Client: What chemical problem does this site pose? The target is a Nudix hydrolase domain-containing protein from Pseudomonadota: MSVDKACPVVLRRREILEILAFEHPLAGLQLVKGSVEPGEPTDVAAARELFEEAGIQGTAVRALGTWRAPATGHLWAFHECHVAQPLPETWVHHAEDDGGHEFRFFWHPLMSEPGAAWHQLFKDALGFIRLSLATPD

The starting nanobody is: QVKLEESGGGLVQAGGSLRLSCAASGRTSSISITGWFRQTPGKERELVAAIFWSSGSTHYADSVKGRFTISRDNAKSTVYLQMNSLKPEDTAVYYCAAELRGTRRHYWGPGTQVTVSS

A model of the two together, with the target as the first chain:
């Protein structure tokens, strides 16, 4: 069973736990995601996609599991990635994907309801991420 | 708020089967995703399987793929875990957890013991 996509999950804790997200100029709010190359380990792919799409270097430190996206049938592997350097509250990165786009990065409170600007597929991805990280009180 | 209650645990020989149930009550129409976790003493709780209530999309841990099946009955507000070809290493307390839309809080059941003897 091959994994189609890798999704780097970058978390930070201020007052609350937040996840790195971005605004695609045409498709709305999303998480970083990209295709796994043939023979490429999914943790390596997650770190590579983080660099390509967000311009930051990170290391995959924990596998969060896989999820089959219902609309496409693609299997996504989620990896928590740590970034050693401090990151801004927001930035813009030019990503080469699909002819080049300016992705605007921001921090989404992980436990907040994703609003209507979020792409539905990524609302579901957020739900899986939250469950995979859930702990009992 | 939601209350979850697991049932169906017990003692079974290796190679056997059990079916766990996670019955939800309360604001059950707001549940977005339900998962089954398991935990052995001294180890971290492991997500075993999950199902989205609206789409039916599923996740399975590699250790249980092909042996366990998660399913839902939205009319009964119940999620099931069919466990086949059980192995001694499947011995654990099994917990269900559900996330509610709106609050994004997780609600947990008290757990049910599954013991697989060799």
């Amino acid at each position: 069973m091959s994994v189609d996509k890798a999704c780097p999950v970058v978390l930070r804790r201020r007052e609350i736990l937040e996840i790195l997200a971005f605004e695609h100029p045409l498709a709305g709010l999303q998480l970083v995601k990209g295709s796994v190359e043939p023979g490429e380990p999914t943790d390596v792919a997650a770190a590579r996609e983080l660099f390509e799409e967000a311009g930051i270097q990170g290391t995959a430190v924990r596998a969060l599991g896989t999820w089959r996206a219902p609309a496409t049938g693609h299997l996504w592997a989620f990896h928590e990635c740590h970034v050693a350097q401090p990151l801004p509250e927001t930035w813009v990165h030019h990503a080469e994907d699909d002819g080049g786009h300016e992705f605007r990065f921001f921090w989404h409170p992980l436990m907040s309801e994703p609003g209507a600007a979020w792409h539905q597929l990524f609302k579901d991805a957020l739900g899986f991420i939250r469950l995979s990280l859930a702990t009992p009180d | 708020q939601v209350k979850l209650e697991e049932s169906g645990g017990g003692l079974v020989q290796a190679g056997g089967s059990l079916r766990l149930s996670c019955a939800a009550s309360g604001r059950t129409s707001s549940i977005s995703i339900t998962g089954w976790f398991r935990q052995t003493p001294g180890k971290e709780r492991e997500l075993v399987a999950a199902i989205f209530w609206s789409s039916g999309s599923t996740h399975y841990a590699d250790s249980v793929k092909g042996r366990f099946t998660i399913s839902r009955d939205n009319a009964k507000s119940t999620v099931y875990l069919q466990m086949n070809s059980l192995k001694p290493e499947d011995t654990a307390v099994y917990y269900c957890a559900a996330e509610l839309r709106g609050t994004r809080r997780h609600y947990w059941g008290p757990g049910t013991q599954v013991t697989v003897s060799s």

Consultant: A helix, a strand and nearby loops present hydrophobic side chains mixed with acidic and basic ones. A binder has to cover the greasy surface while accommodating the charges. All structures and binding outcomes here are computational estimates, with no measurement behind them. Numbering runs sequentially along each chain, without an antibody scheme, and each mutant is compared with the reference, the best design so far.

Client: What happens with the binder's serine 57 to threonine in CDR2 and arginine 104 to serine in CDR3?

Consultant: The mutant ranks lower. Thr57 loses serine's hydrogen bond to target Trp67. Ser104 gains one to the backbone of target Met111, but gives up arginine's salt bridge with Glu113. Either loss could matter.

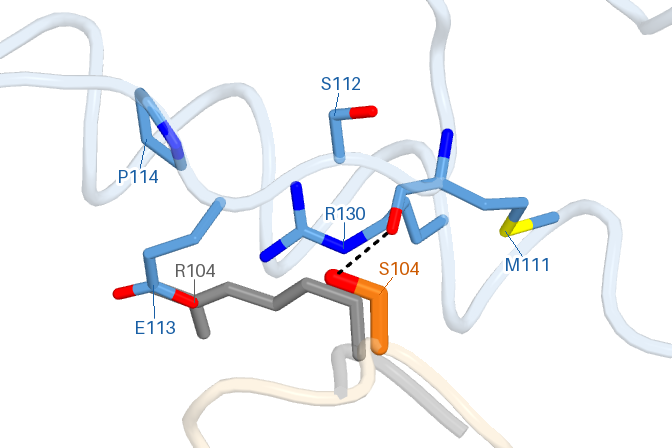
Arginine 104 to serine near target Met111, Glu113 and Arg130, with the old side chain gray, the new one orange and target residues blue. In every panel, a dashed line is a polar contact in that particular model; only those that persist from model to model count as bonds in the text.

Client: And alanine 97 to glycine with arginine 105 to tyrosine, both in CDR3?

Consultant: That is much less likely to bind, by the model. Position 97 only grazes target Leu131 either way, and position 105 loses a marginal contact. Nearby, binder His106 comes away from target Arg130 and Leu131, suggesting a change in loop shape.

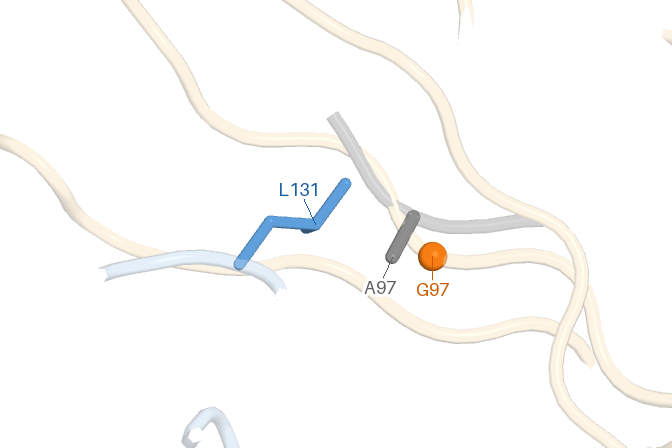
Alanine 97 to glycine beside target Leu131.

Client: What about phenylalanine 52 to tryptophan and serine 57 to asparagine in CDR2?

Consultant: The pair is predicted to be tolerated, without displacing the reference. Trp52 rests against target Gly127, whereas phenylalanine meets Trp67, Asp124 and Phe128. Asn57 keeps contact with target Pro70 but loses the Trp67 hydrogen bond. The contacts don't explain why the ranking holds.

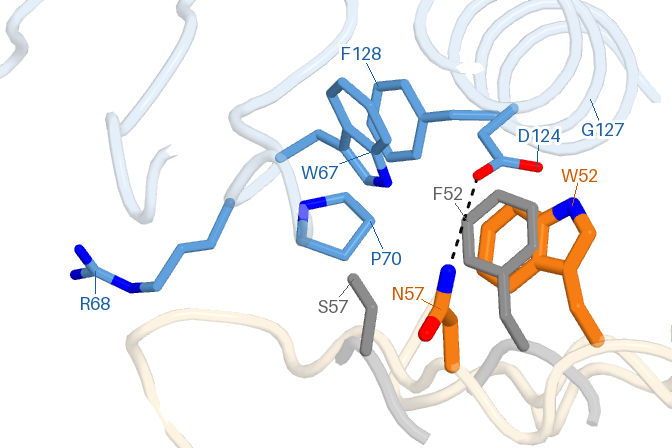
Phenylalanine 52 to tryptophan and serine 57 to asparagine, with target Trp67, Pro70 and Gly127.

Client: Phenylalanine 52 to histidine, with arginine 105 to phenylalanine?

Consultant: The calculation strongly disfavors it. The edits replace a ring lying against target Trp67 and Phe128 and remove a peripheral charge. The mutant cannot be placed reliably, so its contacts are unknown.

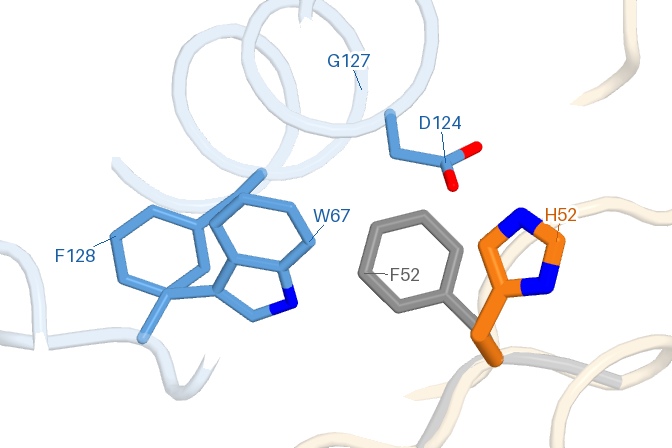
Phenylalanine 52 to histidine, overlaid on the reference pose near target Trp67 and Phe128.

Client: How about arginine 104 to proline and histidine 106 to phenylalanine in CDR3?

Consultant: This scores below the reference. Phe106 keeps histidine's target partners, Arg130, Leu131 and Ala134. Pro104 still meets target Met111 but cannot form the Glu113 salt bridge. That may contribute, as may binder Leu47 and Phe52 each losing contact elsewhere.

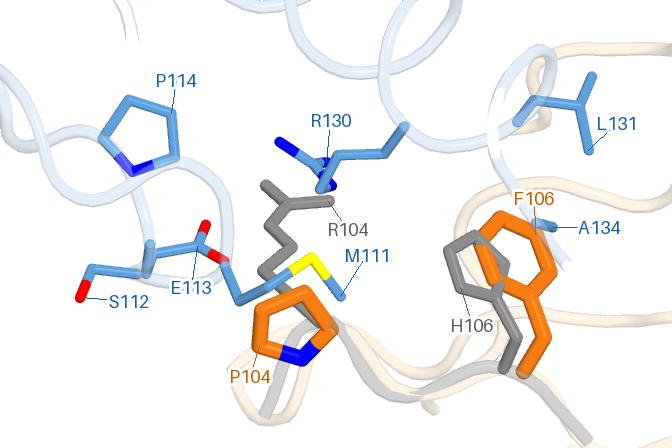
Arginine 104 to proline and histidine 106 to phenylalanine, with target Glu113, Arg130 and Leu131.

Client: Threonine 58 to tyrosine in CDR2, plus threonine 103 to methionine in CDR3?

Consultant: It ranks about level, so the reference stays. Like threonine, Tyr58 only brushes target Trp67 and Arg68. Met103 finds no lasting partner, but threonine has little contact there to lose.

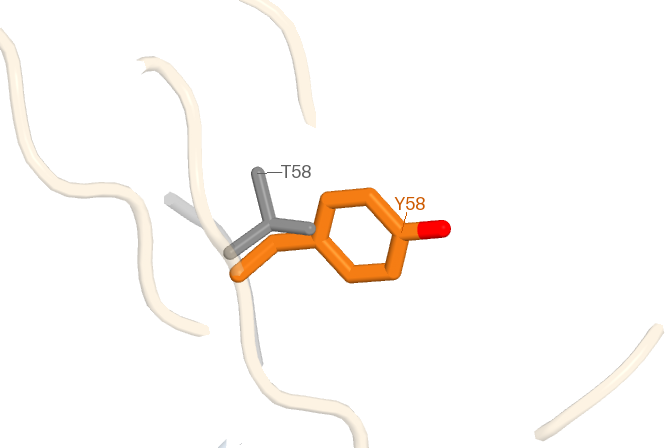
Threonine 58 to tyrosine, with no target residue close enough to draw.

Client: What of phenylalanine 52 to leucine with serine 57 to threonine?

Consultant: Together they are predicted to be damaging. Leu52 keeps target Asp124 but loses Trp67 and Phe128, while Thr57 touches Trp67 without hydrogen bonding. The likely cost is contact lost with nothing gained in return.

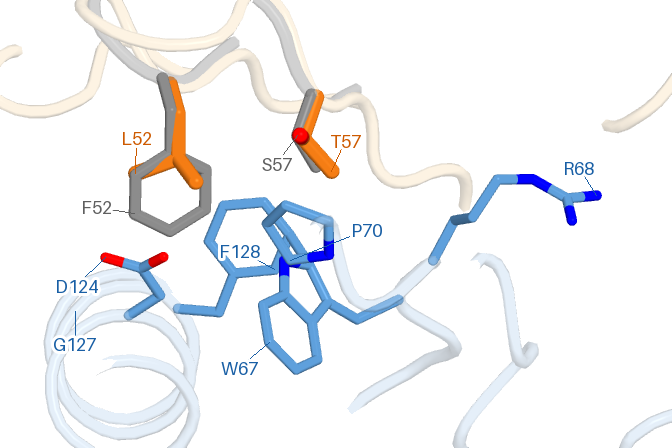
Phenylalanine 52 to leucine and serine 57 to threonine, with target Trp67, Asp124 and Phe128.

Client: Suppose phenylalanine 52 to leucine comes with glutamate 99 to glutamine in CDR3.

Consultant: That ranks far lower, with no dependable bound arrangement. Neutral glutamine cannot reproduce Glu99's salt bridge to target Arg130. The steeper drop than in the other Leu52 mutant suggests this charge matters, although the two also differ at position 57.

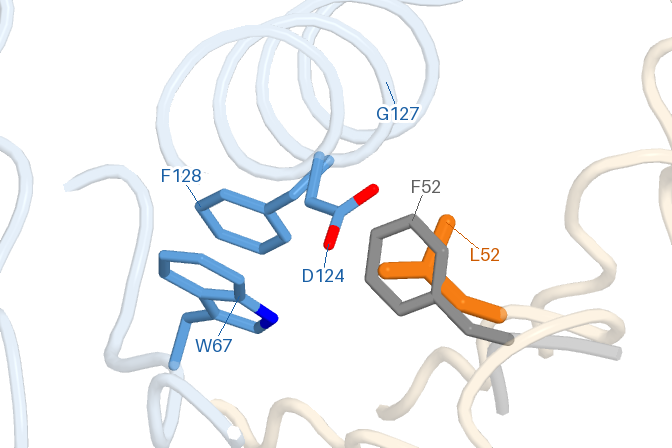
Phenylalanine 52 to leucine among target Trp67, Asp124, Gly127 and Phe128.

Client: And phenylalanine 52 to asparagine with threonine 58 to tyrosine?

Consultant: This mutant is favored by the calculation and becomes the reference. Asn52 gives up the aromatic packing, but Tyr58 now lies against target Arg68, and their backbones hydrogen bond. Binder His59 also reaches target Gly65. Perhaps CDR2 settles closer to the strand. Tyr58 brings no gain alongside Met103, so the benefit may depend on this combination.

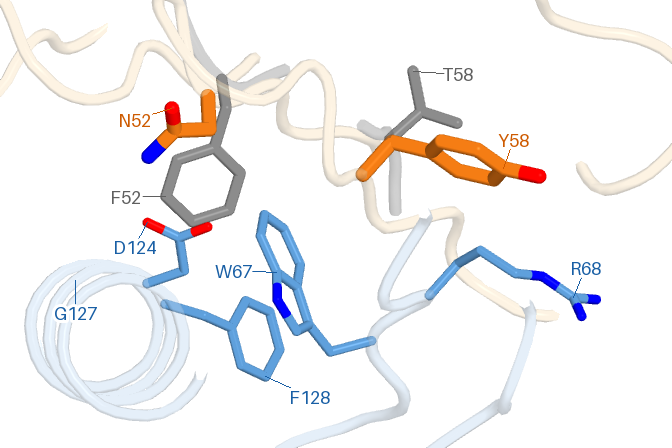
Phenylalanine 52 to asparagine and threonine 58 to tyrosine, with target Trp67, Arg68 and Asp124.

Client: From there, isoleucine 33 to glutamine in CDR1 and tyrosine 58 to valine?

Consultant: Binding becomes less likely, by the model. Gln33 retains isoleucine's contacts with target Gly127 and Leu131 and adds a hydrogen bond to the Gly127 backbone. Val58, however, loses target Arg68, and binder Ser57 and His59 lose strand packing too, which plausibly outweighs the new bond.

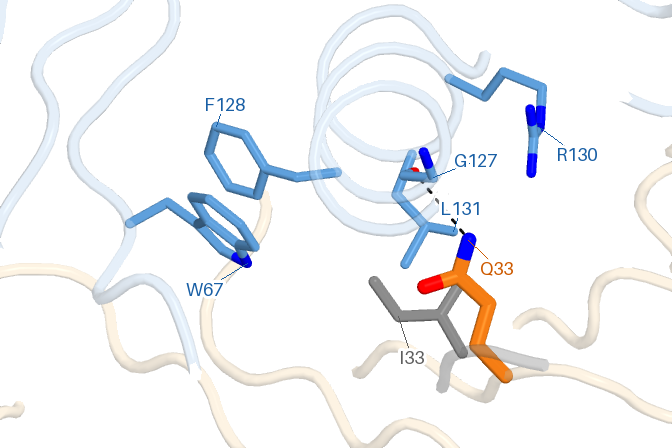
Isoleucine 33 to glutamine near target Gly127 and Leu131.

Client: Glycine 35 to valine in CDR1, with glycine 56 to asparagine in CDR2?

Consultant: It scores far below the reference and has no trustworthy placement. Gly35 scarcely reaches target Leu131, and Gly56 has no consistent partner, so contacts explain little. Glycine's small size or backbone freedom may be needed at one or both positions.

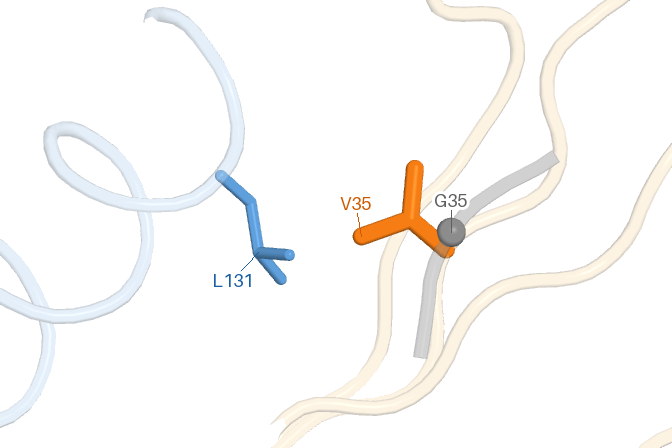
Glycine 35 to valine beside target Leu131.

Client: How do serine 57 to arginine and tyrosine 58 to serine fare?

Consultant: They are predicted to be very damaging, leaving the complex uncertain. In the reference, Ser57 fits against target Trp67 and Pro70. Arginine might crowd that spot or repel target Arg68, while Ser58 lacks the ring that could cover Arg68.

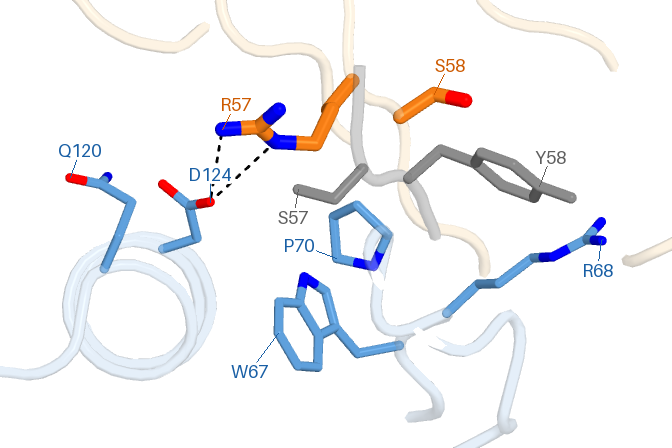
Serine 57 to arginine and tyrosine 58 to serine, with target Trp67, Arg68 and Pro70.

Client: Glycine 56 to valine and histidine 106 to aspartate?

Consultant: This ranks much lower, and no convincing complex emerges. His106 lies against target Arg130, Leu131 and Ala134, a partly greasy patch where burying aspartate could be costly. Valine could also strain CDR2.

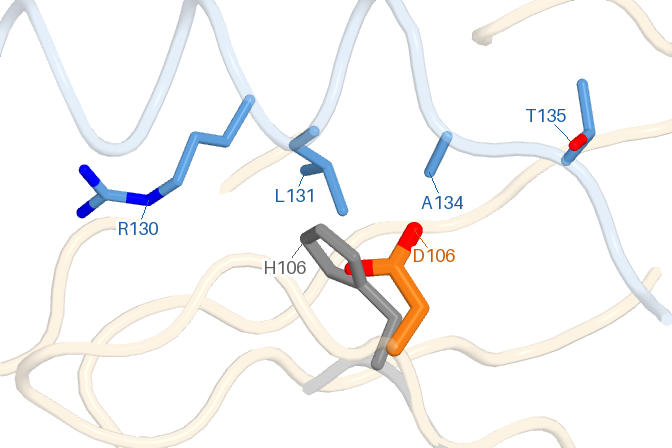
Histidine 106 to aspartate, overlaid on the reference pose near target Arg130, Leu131 and Ala134.

Client: What about asparagine 52 to arginine with serine 57 to tyrosine?

Consultant: The pair is heavily disfavored by the calculation. Asn52 just skims target Asp124, and Ser57 sits against target Trp67 and Pro70. Two bulky replacements may not fit, though the mutant's geometry is too uncertain to tell.

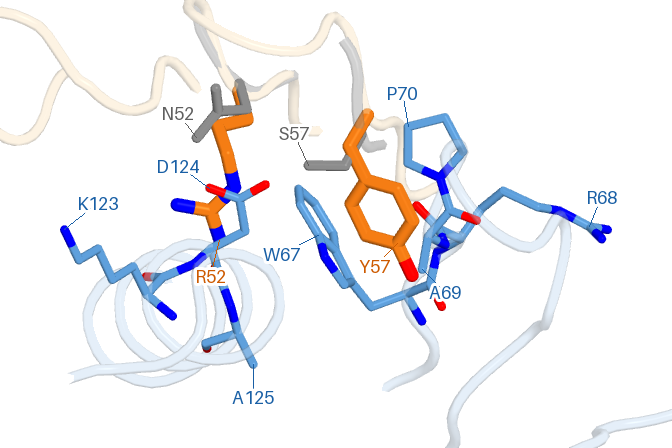
Asparagine 52 to arginine and serine 57 to tyrosine, overlaid on the reference pose near target Trp67, Pro70 and Asp124.

Client: And arginine 104 to tyrosine with histidine 106 to valine?

Consultant: These edits are predicted to be advantageous, and both are kept. Tyr104 replaces the salt bridge to target Glu113 with a hydrogen bond, spreads along the loop from Met111 to Pro114, and removes a positive charge beside target Arg130. Serine and proline remove that charge too, but neither bonds to Glu113. Val106 leaves target Arg130 while keeping Leu131 and Ala134, which suit its hydrophobic side chain. Binder Lys65 also gains a hydrogen bond to target Thr66. Neither edit can take the credit alone.

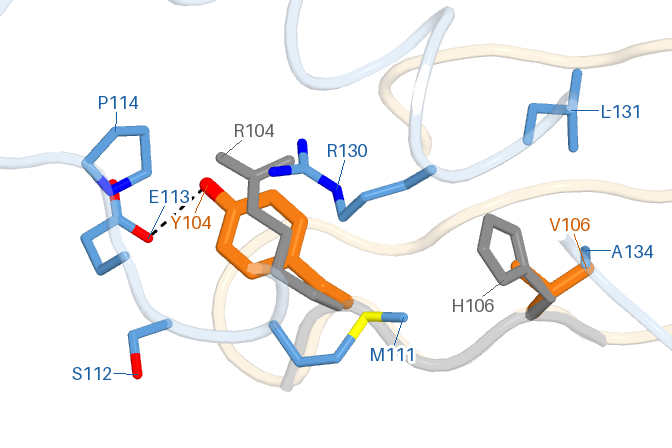
Arginine 104 to tyrosine and histidine 106 to valine, with target Glu113, Pro114, Arg130 and Leu131.

Client: Which design is best overall?

Consultant: The one carrying Asn52, Tyr58, Tyr104 and Val106. It ranks far above the start, with a confidently predicted interface: QVKLEESGGGLVQAGGSLRLSCAASGRTSSISITGWFRQTPGKERELVAAINWSSGSYHYADSVKGRFTISRDNAKSTVYLQMNSLKPEDTAVYYCAAELRGTYRVYWGPGTQVTVSS

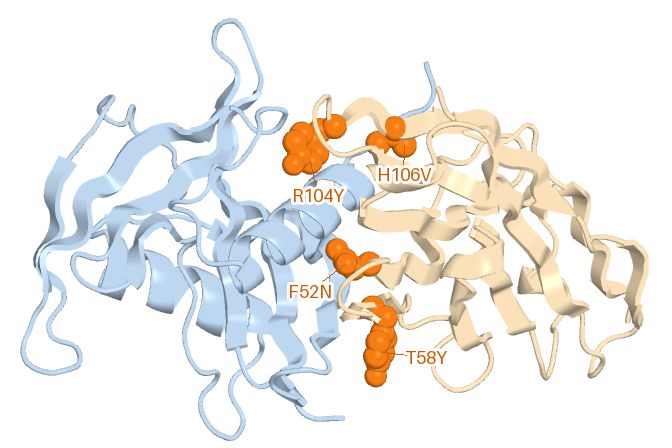
The whole final complex, with the target pale blue, the binder pale orange and side chains that differ from the start as orange spheres.

Client: So what does this target want from a binder?

Consultant: The predictions favor hydrophobic cover for the target helix around Phe128 and Leu131, supplied by binder Ile33, Phe37, Leu47 and Val106, with framework Trp108 and Arg45 against target Pro136. Along the target strand, they favor compact polar Asn52 and Ser57 together with Tyr58 and His59, which hydrogen bond to its backbone. At the charged patch, they favor acidic Glu99 opposite target Arg130, and a neutral aromatic hydrogen bond donor at binder position 104 facing target Glu113.

Since the edits come in pairs, the cautions are tentative. The predictions argue against neutralizing binder Glu99, replacing Gly35 or Gly56, or placing a bulky residue at 57, an aromatic at 105 or an acid at 106.